Mutating a nanobody against a Bradyrhizobium integrase

Target sequence: MLPPLIPHERIFKEFDAYLRSERGLAPKSIVRHLPVIRRFLHEVCSGSVAALCKINQEDVIRYIERHAQDWSPGTGKATCWSLRAFLRYLHHRGLNSRPLADCVP

Starting nanobody sequence: QVQLQESGGGLVQAGGSLRLSCAASGSTSIIDVMGWYRQAPGKEREFVAAIFRSGVAFYADSVKGRFTISRDNAKNTVYLQMNSLKPEDTAVYYCAVLGNRDPDPDYWGQGTQVTVSS

Co-folded model of the target and the binder:
Amino acid sequence: MLPPLIPHERIFKEFDAYLRSERGLAPKSIVRHLPVIRRFLHEVCSGSVAALCKINQEDVIRYIERHAQDWSPGTGKATCWSLRAFLRYLHHRGLNSRPLADCVP
Amino acid sequence: QVQLQESGGGLVQAGGSLRLSCAASGSTSIIDVMGWYRQAPGKEREFVAAIFRSGVAFYADSVKGRFTISRDNAKNTVYLQMNSLKPEDTAVYYCAVLGNRDPDPDYWGQGTQVTVSS
Repeated sequence: MLPPLIPHERIFKEFDAYLRSERGLAPKSIVRHLPVIRRFLHEVCSGSVAALCKINQEDVIRYIERHAQDWSPGTGKATCWSLRAFLRYLHHRGLNSRPLADCVP
Repeated sequence: QVQLQESGGGLVQAGGSLRLSCAASGSTSIIDVMGWYRQAPGKEREFVAAIFRSGVAFYADSVKGRFTISRDNAKNTVYLQMNSLKPEDTAVYYCAVLGNRDPDPDYWGQGTQVTVSS
């Protein structure tokens, strides 16, 4: 088993910093949103940070469709907010060239 | 298919510098993330540095401040500038292409030996 290429915790730390500086932040608590982002990375990227560059619109739509039935309306709104913010972070930082946040309802 | 060829390894005194190069050939349009790993005798292969096509770079803690990864996208080549070398940096250095969703790296080079003498 090869070690992880790029530590996931570094991405989460940078995303937290992005939320605080770029979004004007009273964060809606990064603690509430990190489990969502961890699950997204696990399911969509198989735990590979390098694979962030391969995420496409279909991946995002399928993820949301798979999980949406499990969300309350409030949880769904918060989850979609976190996903949009994370996908904007990926684009802003140059980790994915696609403007994927537009795929999130 | 992608082929990777490392160069620039050799023997150097502690405190010295080396610059490694890795040229990619073949189906290079699919390359988004390239990086370097190293393997010392009797140890597992470990991550050293990686760089996205955008120029965003990541480093292992053990090499931060001493090593710099860069790339020339027009030449499909990645570089590792290694400064302030220590005997602990002695290893075979491998170039890798990353970003596949599979657990394994997409492609590896054959490796180049770096030996740092005290």

The target was a site-specific integrase from an unclassified Bradyrhizobium, possibly a single domain of it. All structures and affinity changes here came from computation, and none was observed experimentally. Residues are numbered sequentially along each chain, without an antibody numbering scheme.

The site combined hydrophobic residues with charged neighbours across several helices and loops. The nanobody's CDR2 lay against target Ile6, Arg10, Ile11 and Arg93 to Leu95, while CDR1 met target Ala50, Cys53 and Lys54, and CDR3 reached target Asp59. Each mutant was compared with its parent, the best design up to that point.

1. Together, p.Phe58Tyr in CDR2 and p.Leu98Val in CDR3 increased predicted affinity. Phe58 had rested on target Ile6, Arg10, Ile11 and Leu95. Tyrosine kept the first three, reached Val49 instead of Leu95, and added a hydrogen bond to Glu14. Residue 98 touched the target only lightly before and after. The pose shifted, giving nanobody Asn100 a backbone hydrogen bond to target Arg98 and costing nanobody Arg101 its salt bridge with Asp59. Neither mutation could be credited alone, and both were carried forward.

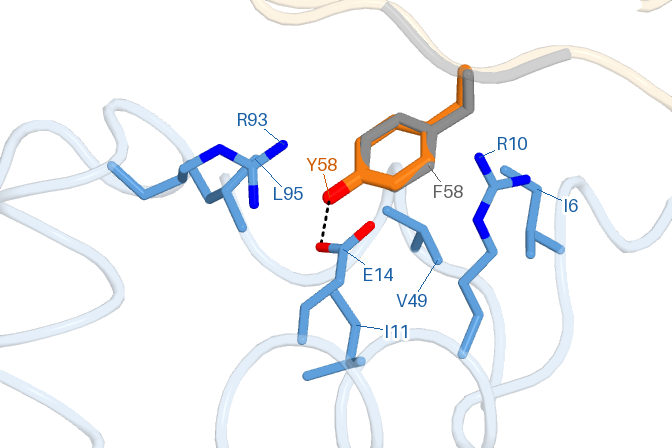
The p.Phe58Tyr site with target Ile6, Arg10, Glu14 and Val49, showing the old side chain in gray, the new in orange and target residues in blue. Throughout, dashed lines are the polar contacts of just the one model drawn; the discussion ignores those that don't recur across predictions.

2. Predicted affinity increased with p.Gly99Ser in CDR3. Glycine and serine made the same backbone hydrogen bond to target Lys54, so the contacts did not explain the gain, though serine may have stiffened the loop. This mutant became the parent.

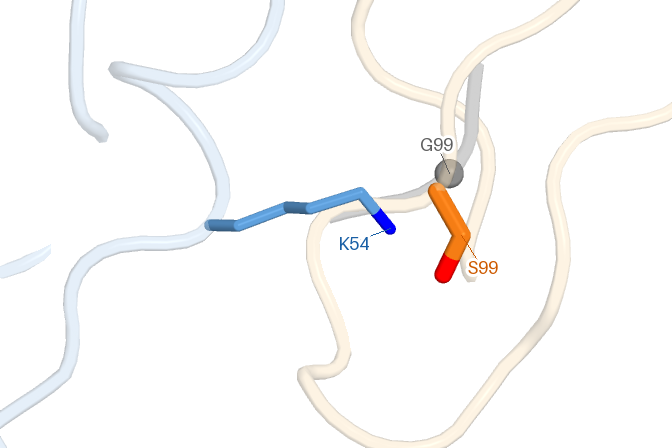
The p.Gly99Ser mutation with target Lys54.

3. Combining p.Phe52Ser in CDR2 with p.Asp106Glu in CDR3 sharply decreased predicted affinity. No reliable pose emerged. Phe52 had covered target Val49 and Leu95, while Asp106 had touched Leu2 and formed a salt bridge with Lys54. Losing the ring was a plausible cause, but the longer acid could also have contributed. The parent stayed.

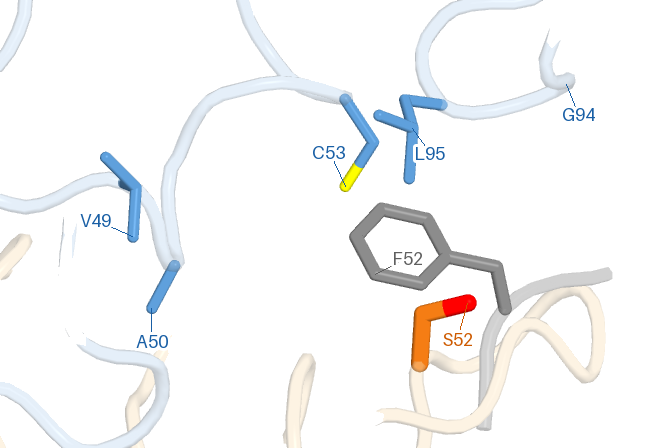
The p.Phe52Ser mutation with target Val49, Cys53 and Leu95.

4. The CDR3 mutation p.Asn100Glu caused a large decrease in predicted affinity. Glutamate kept asparagine's contact with target Cys53 and its backbone hydrogen bond to Arg98, and even added a hydrogen bond to Ser97. These contacts offered no reason for the loss, and the mutant was dropped.

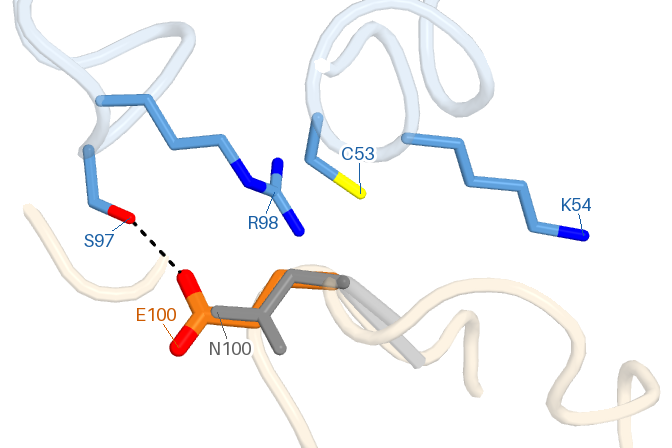
The p.Asn100Glu mutation with target Cys53, Ser97 and Arg98.

5. With p.Tyr58Glu, predicted affinity decreased steeply. The binder could no longer be placed with confidence. Tyrosine had lain against target Ile6, Arg10 and Val49 while hydrogen bonding to Glu14. Glutamate presumably covered less of this surface and brought a negative charge near another acid. Tyrosine was retained.

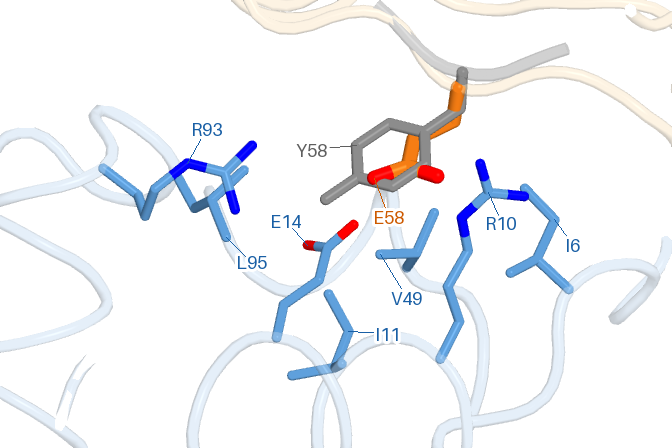
The p.Tyr58Glu mutation with target Ile6, Arg10, Glu14 and Val49.

6. In CDR1, p.Ile30Gly increased predicted affinity. Neither residue touched the target consistently, so any benefit was probably indirect, perhaps through the loop's shape. Gly30 joined the parent.

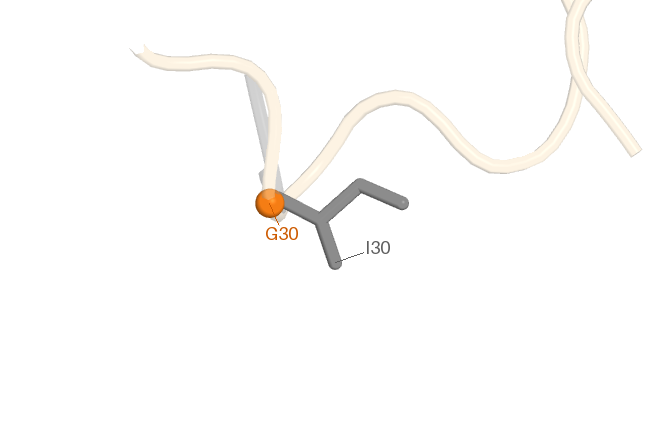
The p.Ile30Gly mutation, with no target residue near enough to draw.

7. Reversing a CDR3 charge with p.Asp102Lys greatly decreased predicted affinity. Aspartate had grazed target Lys54 and Asn56, whereas lysine made a backbone hydrogen bond to Ser48 in an altered pose. CDR1 gained bonds to target Lys54, but nanobody Phe47, Tyr58 and Asn100 lost their packing against Ile6, Val49 and Cys53, respectively. That lost packing may have outweighed the new bonds. The parent was unchanged.

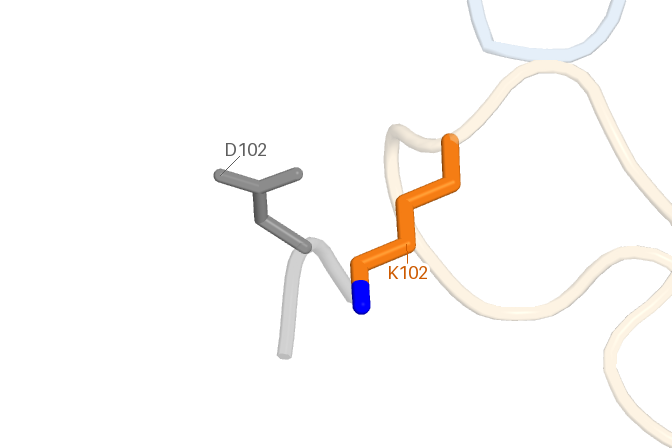
The p.Asp102Lys mutation, with the old binder laid onto the new pose and no target residue near enough to draw.

8. A mutant carrying p.Ser29Phe and p.Asp32Ala in CDR1, plus p.Asp102Lys, showed a large decrease in predicted affinity. It had no dependable pose. Ser29 had made no lasting contact, Asp32 had leaned on target Cys53, and Asp102 had brushed Lys54 and Asn56. The individual effects could not be separated, and none of the three was kept.

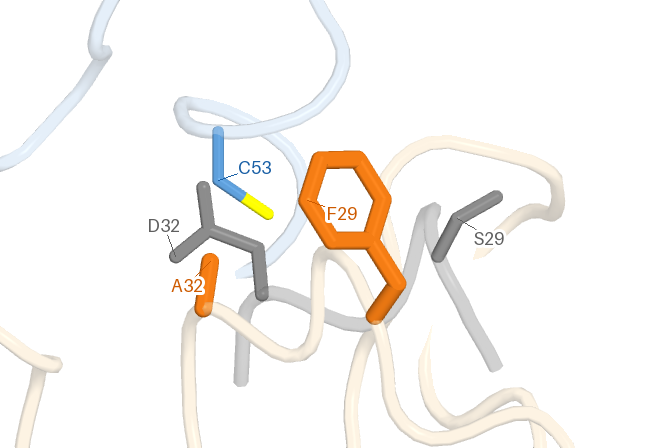
The p.Asp32Ala and p.Ser29Phe mutations with target Cys53.

9. Predicted affinity decreased heavily with p.Asp32Ser and p.Val33Pro in CDR1 and p.Ser99Asn in CDR3. The binding mode was left uncertain. Asp32 and Val33 had both met target Cys53, Val33 had also touched target Ala50, and Ser99 had bonded through its backbone to Lys54. Proline might have distorted CDR1, but it was not tested alone. The mutant was set aside.

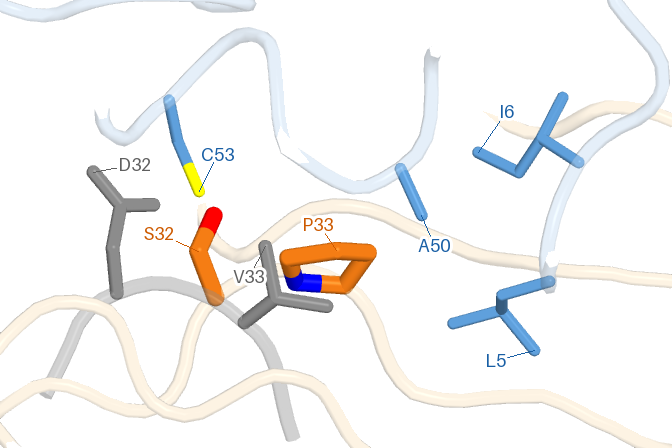
The p.Val33Pro and p.Asp32Ser mutations with target Ala50 and Cys53.

10. The mutation p.Tyr58Ile decreased predicted affinity by a wide margin. Tyrosine had spanned target Ile6, Arg10, Glu14, Val49 and Leu95, but isoleucine reached only Ile11 and could not hydrogen bond to Glu14. Hydrophobicity alone was apparently insufficient, and Tyr58 remained.

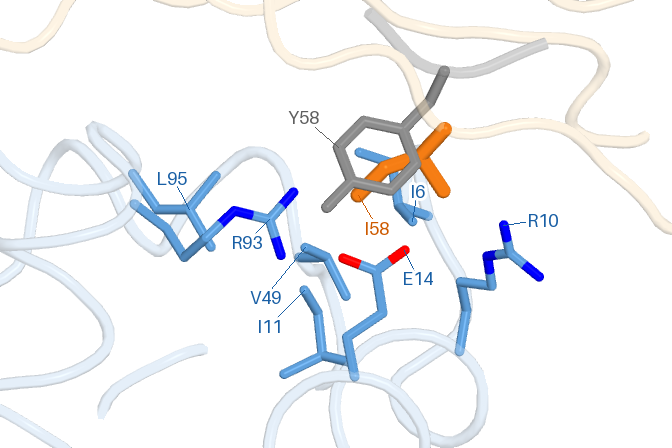
The p.Tyr58Ile mutation with target Ile6, Arg10, Ile11, Glu14 and Val49.

11. Adding a hydroxyl through p.Phe52Tyr strongly decreased predicted affinity. Tyrosine still rested on target Leu95, but a hydrogen bond to the Val49 backbone replaced the packing against that residue. The bond seemingly did not repay the cost of putting a polar group in a hydrophobic spot. Phe52 stayed.

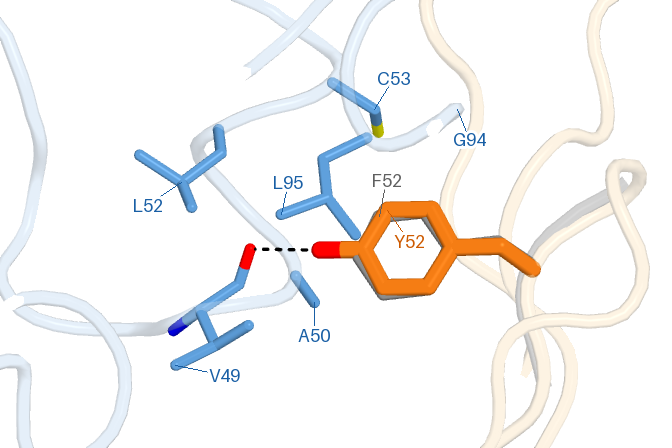
The p.Phe52Tyr mutation with target Val49, Cys53 and Leu95.

12. A large decrease in predicted affinity followed p.Phe52Met. No convincing pose was found. Although nonpolar, flexible methionine probably could not reproduce the fit of a flat ring against target Val49 and Leu95. The parent was kept.

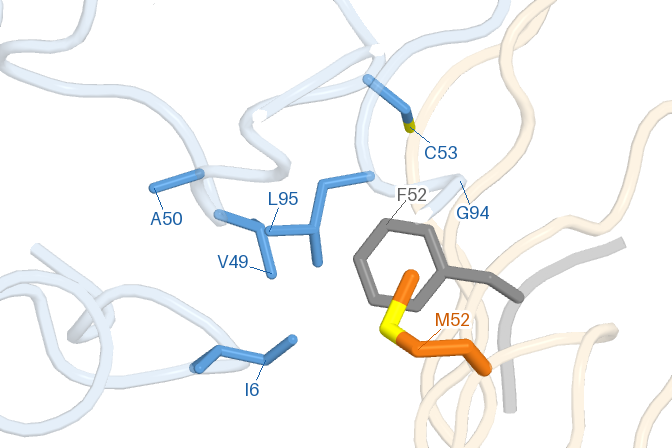
The p.Phe52Met mutation with target Val49, Cys53 and Leu95.

13. Combining p.Ala57Ser in CDR2 with p.Asn100Glu and p.Asp102Lys increased predicted affinity. Residue 57 made no steady contact in either form. Glu100 again added a hydrogen bond to target Ser97, while Lys102 now lay against Lys54 and formed a salt bridge with Asp59. Each CDR3 mutation had been strongly unfavorable alone, in mutants 4 and 7. Their opposite charge changes may have compensated for each other, although a role for Ser57 could not be excluded. All three entered the parent.

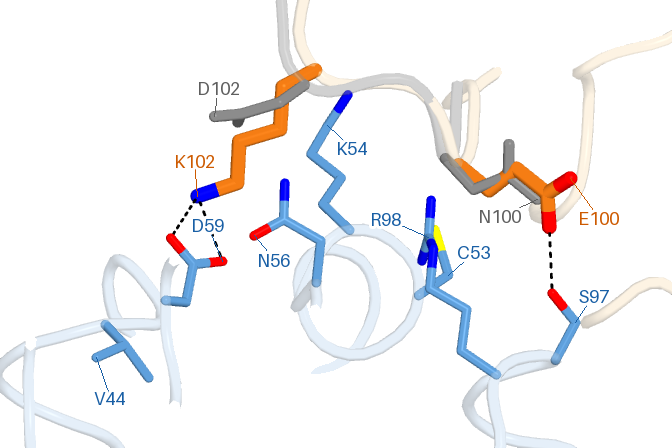
The p.Asn100Glu and p.Asp102Lys mutations with target Lys54, Asp59, Ser97 and Arg98.

14. Three CDR2 mutations, p.Phe52Leu, p.Ser54Met and p.Tyr58Ile, together decreased predicted affinity drastically. The complex could not be modelled reliably. Both rings were removed, along with the serine that had hydrogen bonded to the backbone of target Gly94. Any of these losses could have mattered, and the parent stood.

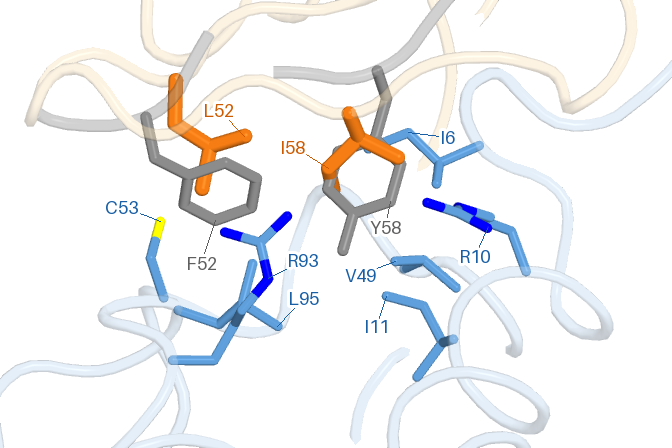
The p.Tyr58Ile and p.Phe52Leu mutations with target Ile6, Arg10, Val49 and Leu95.

15. On this parent, p.Tyr58Ile alone decreased predicted affinity, though less severely than in mutant 10. Isoleucine held on to target Ile6 and Arg10 but lost Glu14 and Val49. The pose moved, and nanobody Phe52 also left Val49. New hydrogen bonds from framework Tyr37 to the backbone of target Pro4 and Leu5 apparently did not make up the difference. The mutation was not adopted.

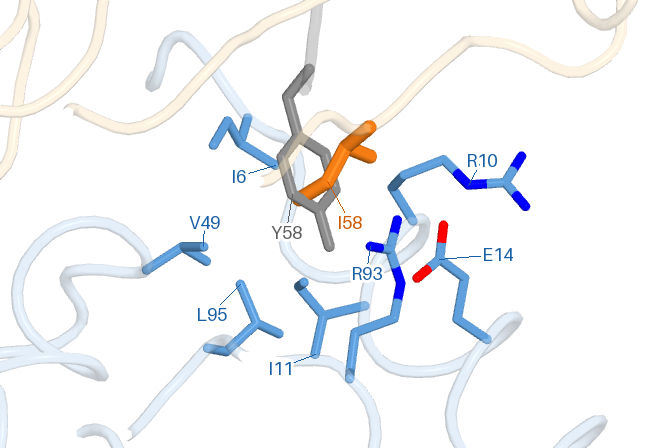
The p.Tyr58Ile mutation with target Ile6, Arg10, Glu14 and Val49.

16. Predicted affinity decreased sharply with p.Tyr58Asn. No trustworthy pose remained. Asparagine could donate hydrogen bonds, but was probably too small to cover target Ile6 and Val49 while reaching Glu14. Tyrosine was kept.

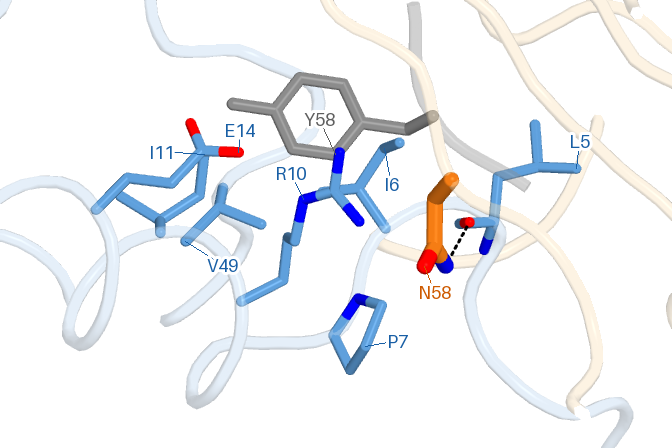
The p.Tyr58Asn mutation with target Ile6, Arg10, Glu14 and Val49.

Mutant 13 was the best design overall, carrying p.Ile30Gly, p.Ala57Ser, p.Phe58Tyr, p.Leu98Val, p.Gly99Ser, p.Asn100Glu and p.Asp102Lys. Its predicted affinity was far above that of the starting nanobody, and its interface was modelled with moderate confidence.

Final nanobody sequence: QVQLQESGGGLVQAGGSLRLSCAASGSTSGIDVMGWYRQAPGKEREFVAAIFRSGVSYYADSVKGRFTISRDNAKNTVYLQMNSLKPEDTAVYYCAVVSERKPDPDYWGQGTQVTVSS

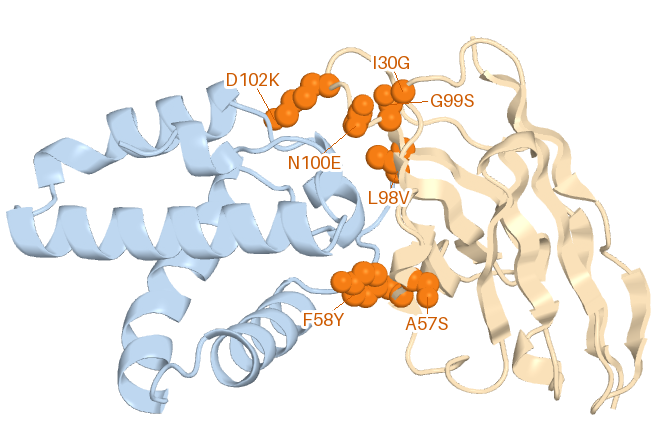
The whole final complex, with the target in pale blue, the nanobody in pale orange and side chains differing from the start as orange spheres.

For this target, the predictions favored two aromatic anchors in CDR2: phenylalanine at 52 against target Val49 and Leu95, and tyrosine at 58 across Ile6, Arg10 and Val49, with a hydrogen bond to Glu14. Nearby, nanobody Ser54 bonded to target Gly94, and framework Tyr37, Phe47 and Trp108 covered the target's N-terminal loop, although these were never varied individually. The predictions also favored glycine at 30 and serine at 99, for reasons the contacts left open. Around target Lys54, Asp59 and Ser97, they favored a polar CDR3 with Asp106 retained and with Glu100 and Lys102 introduced together, alongside Ser57. They argued against making either of those charge changes alone, adding a hydroxyl to the ring at 52, or replacing either anchor with a non-aromatic side chain.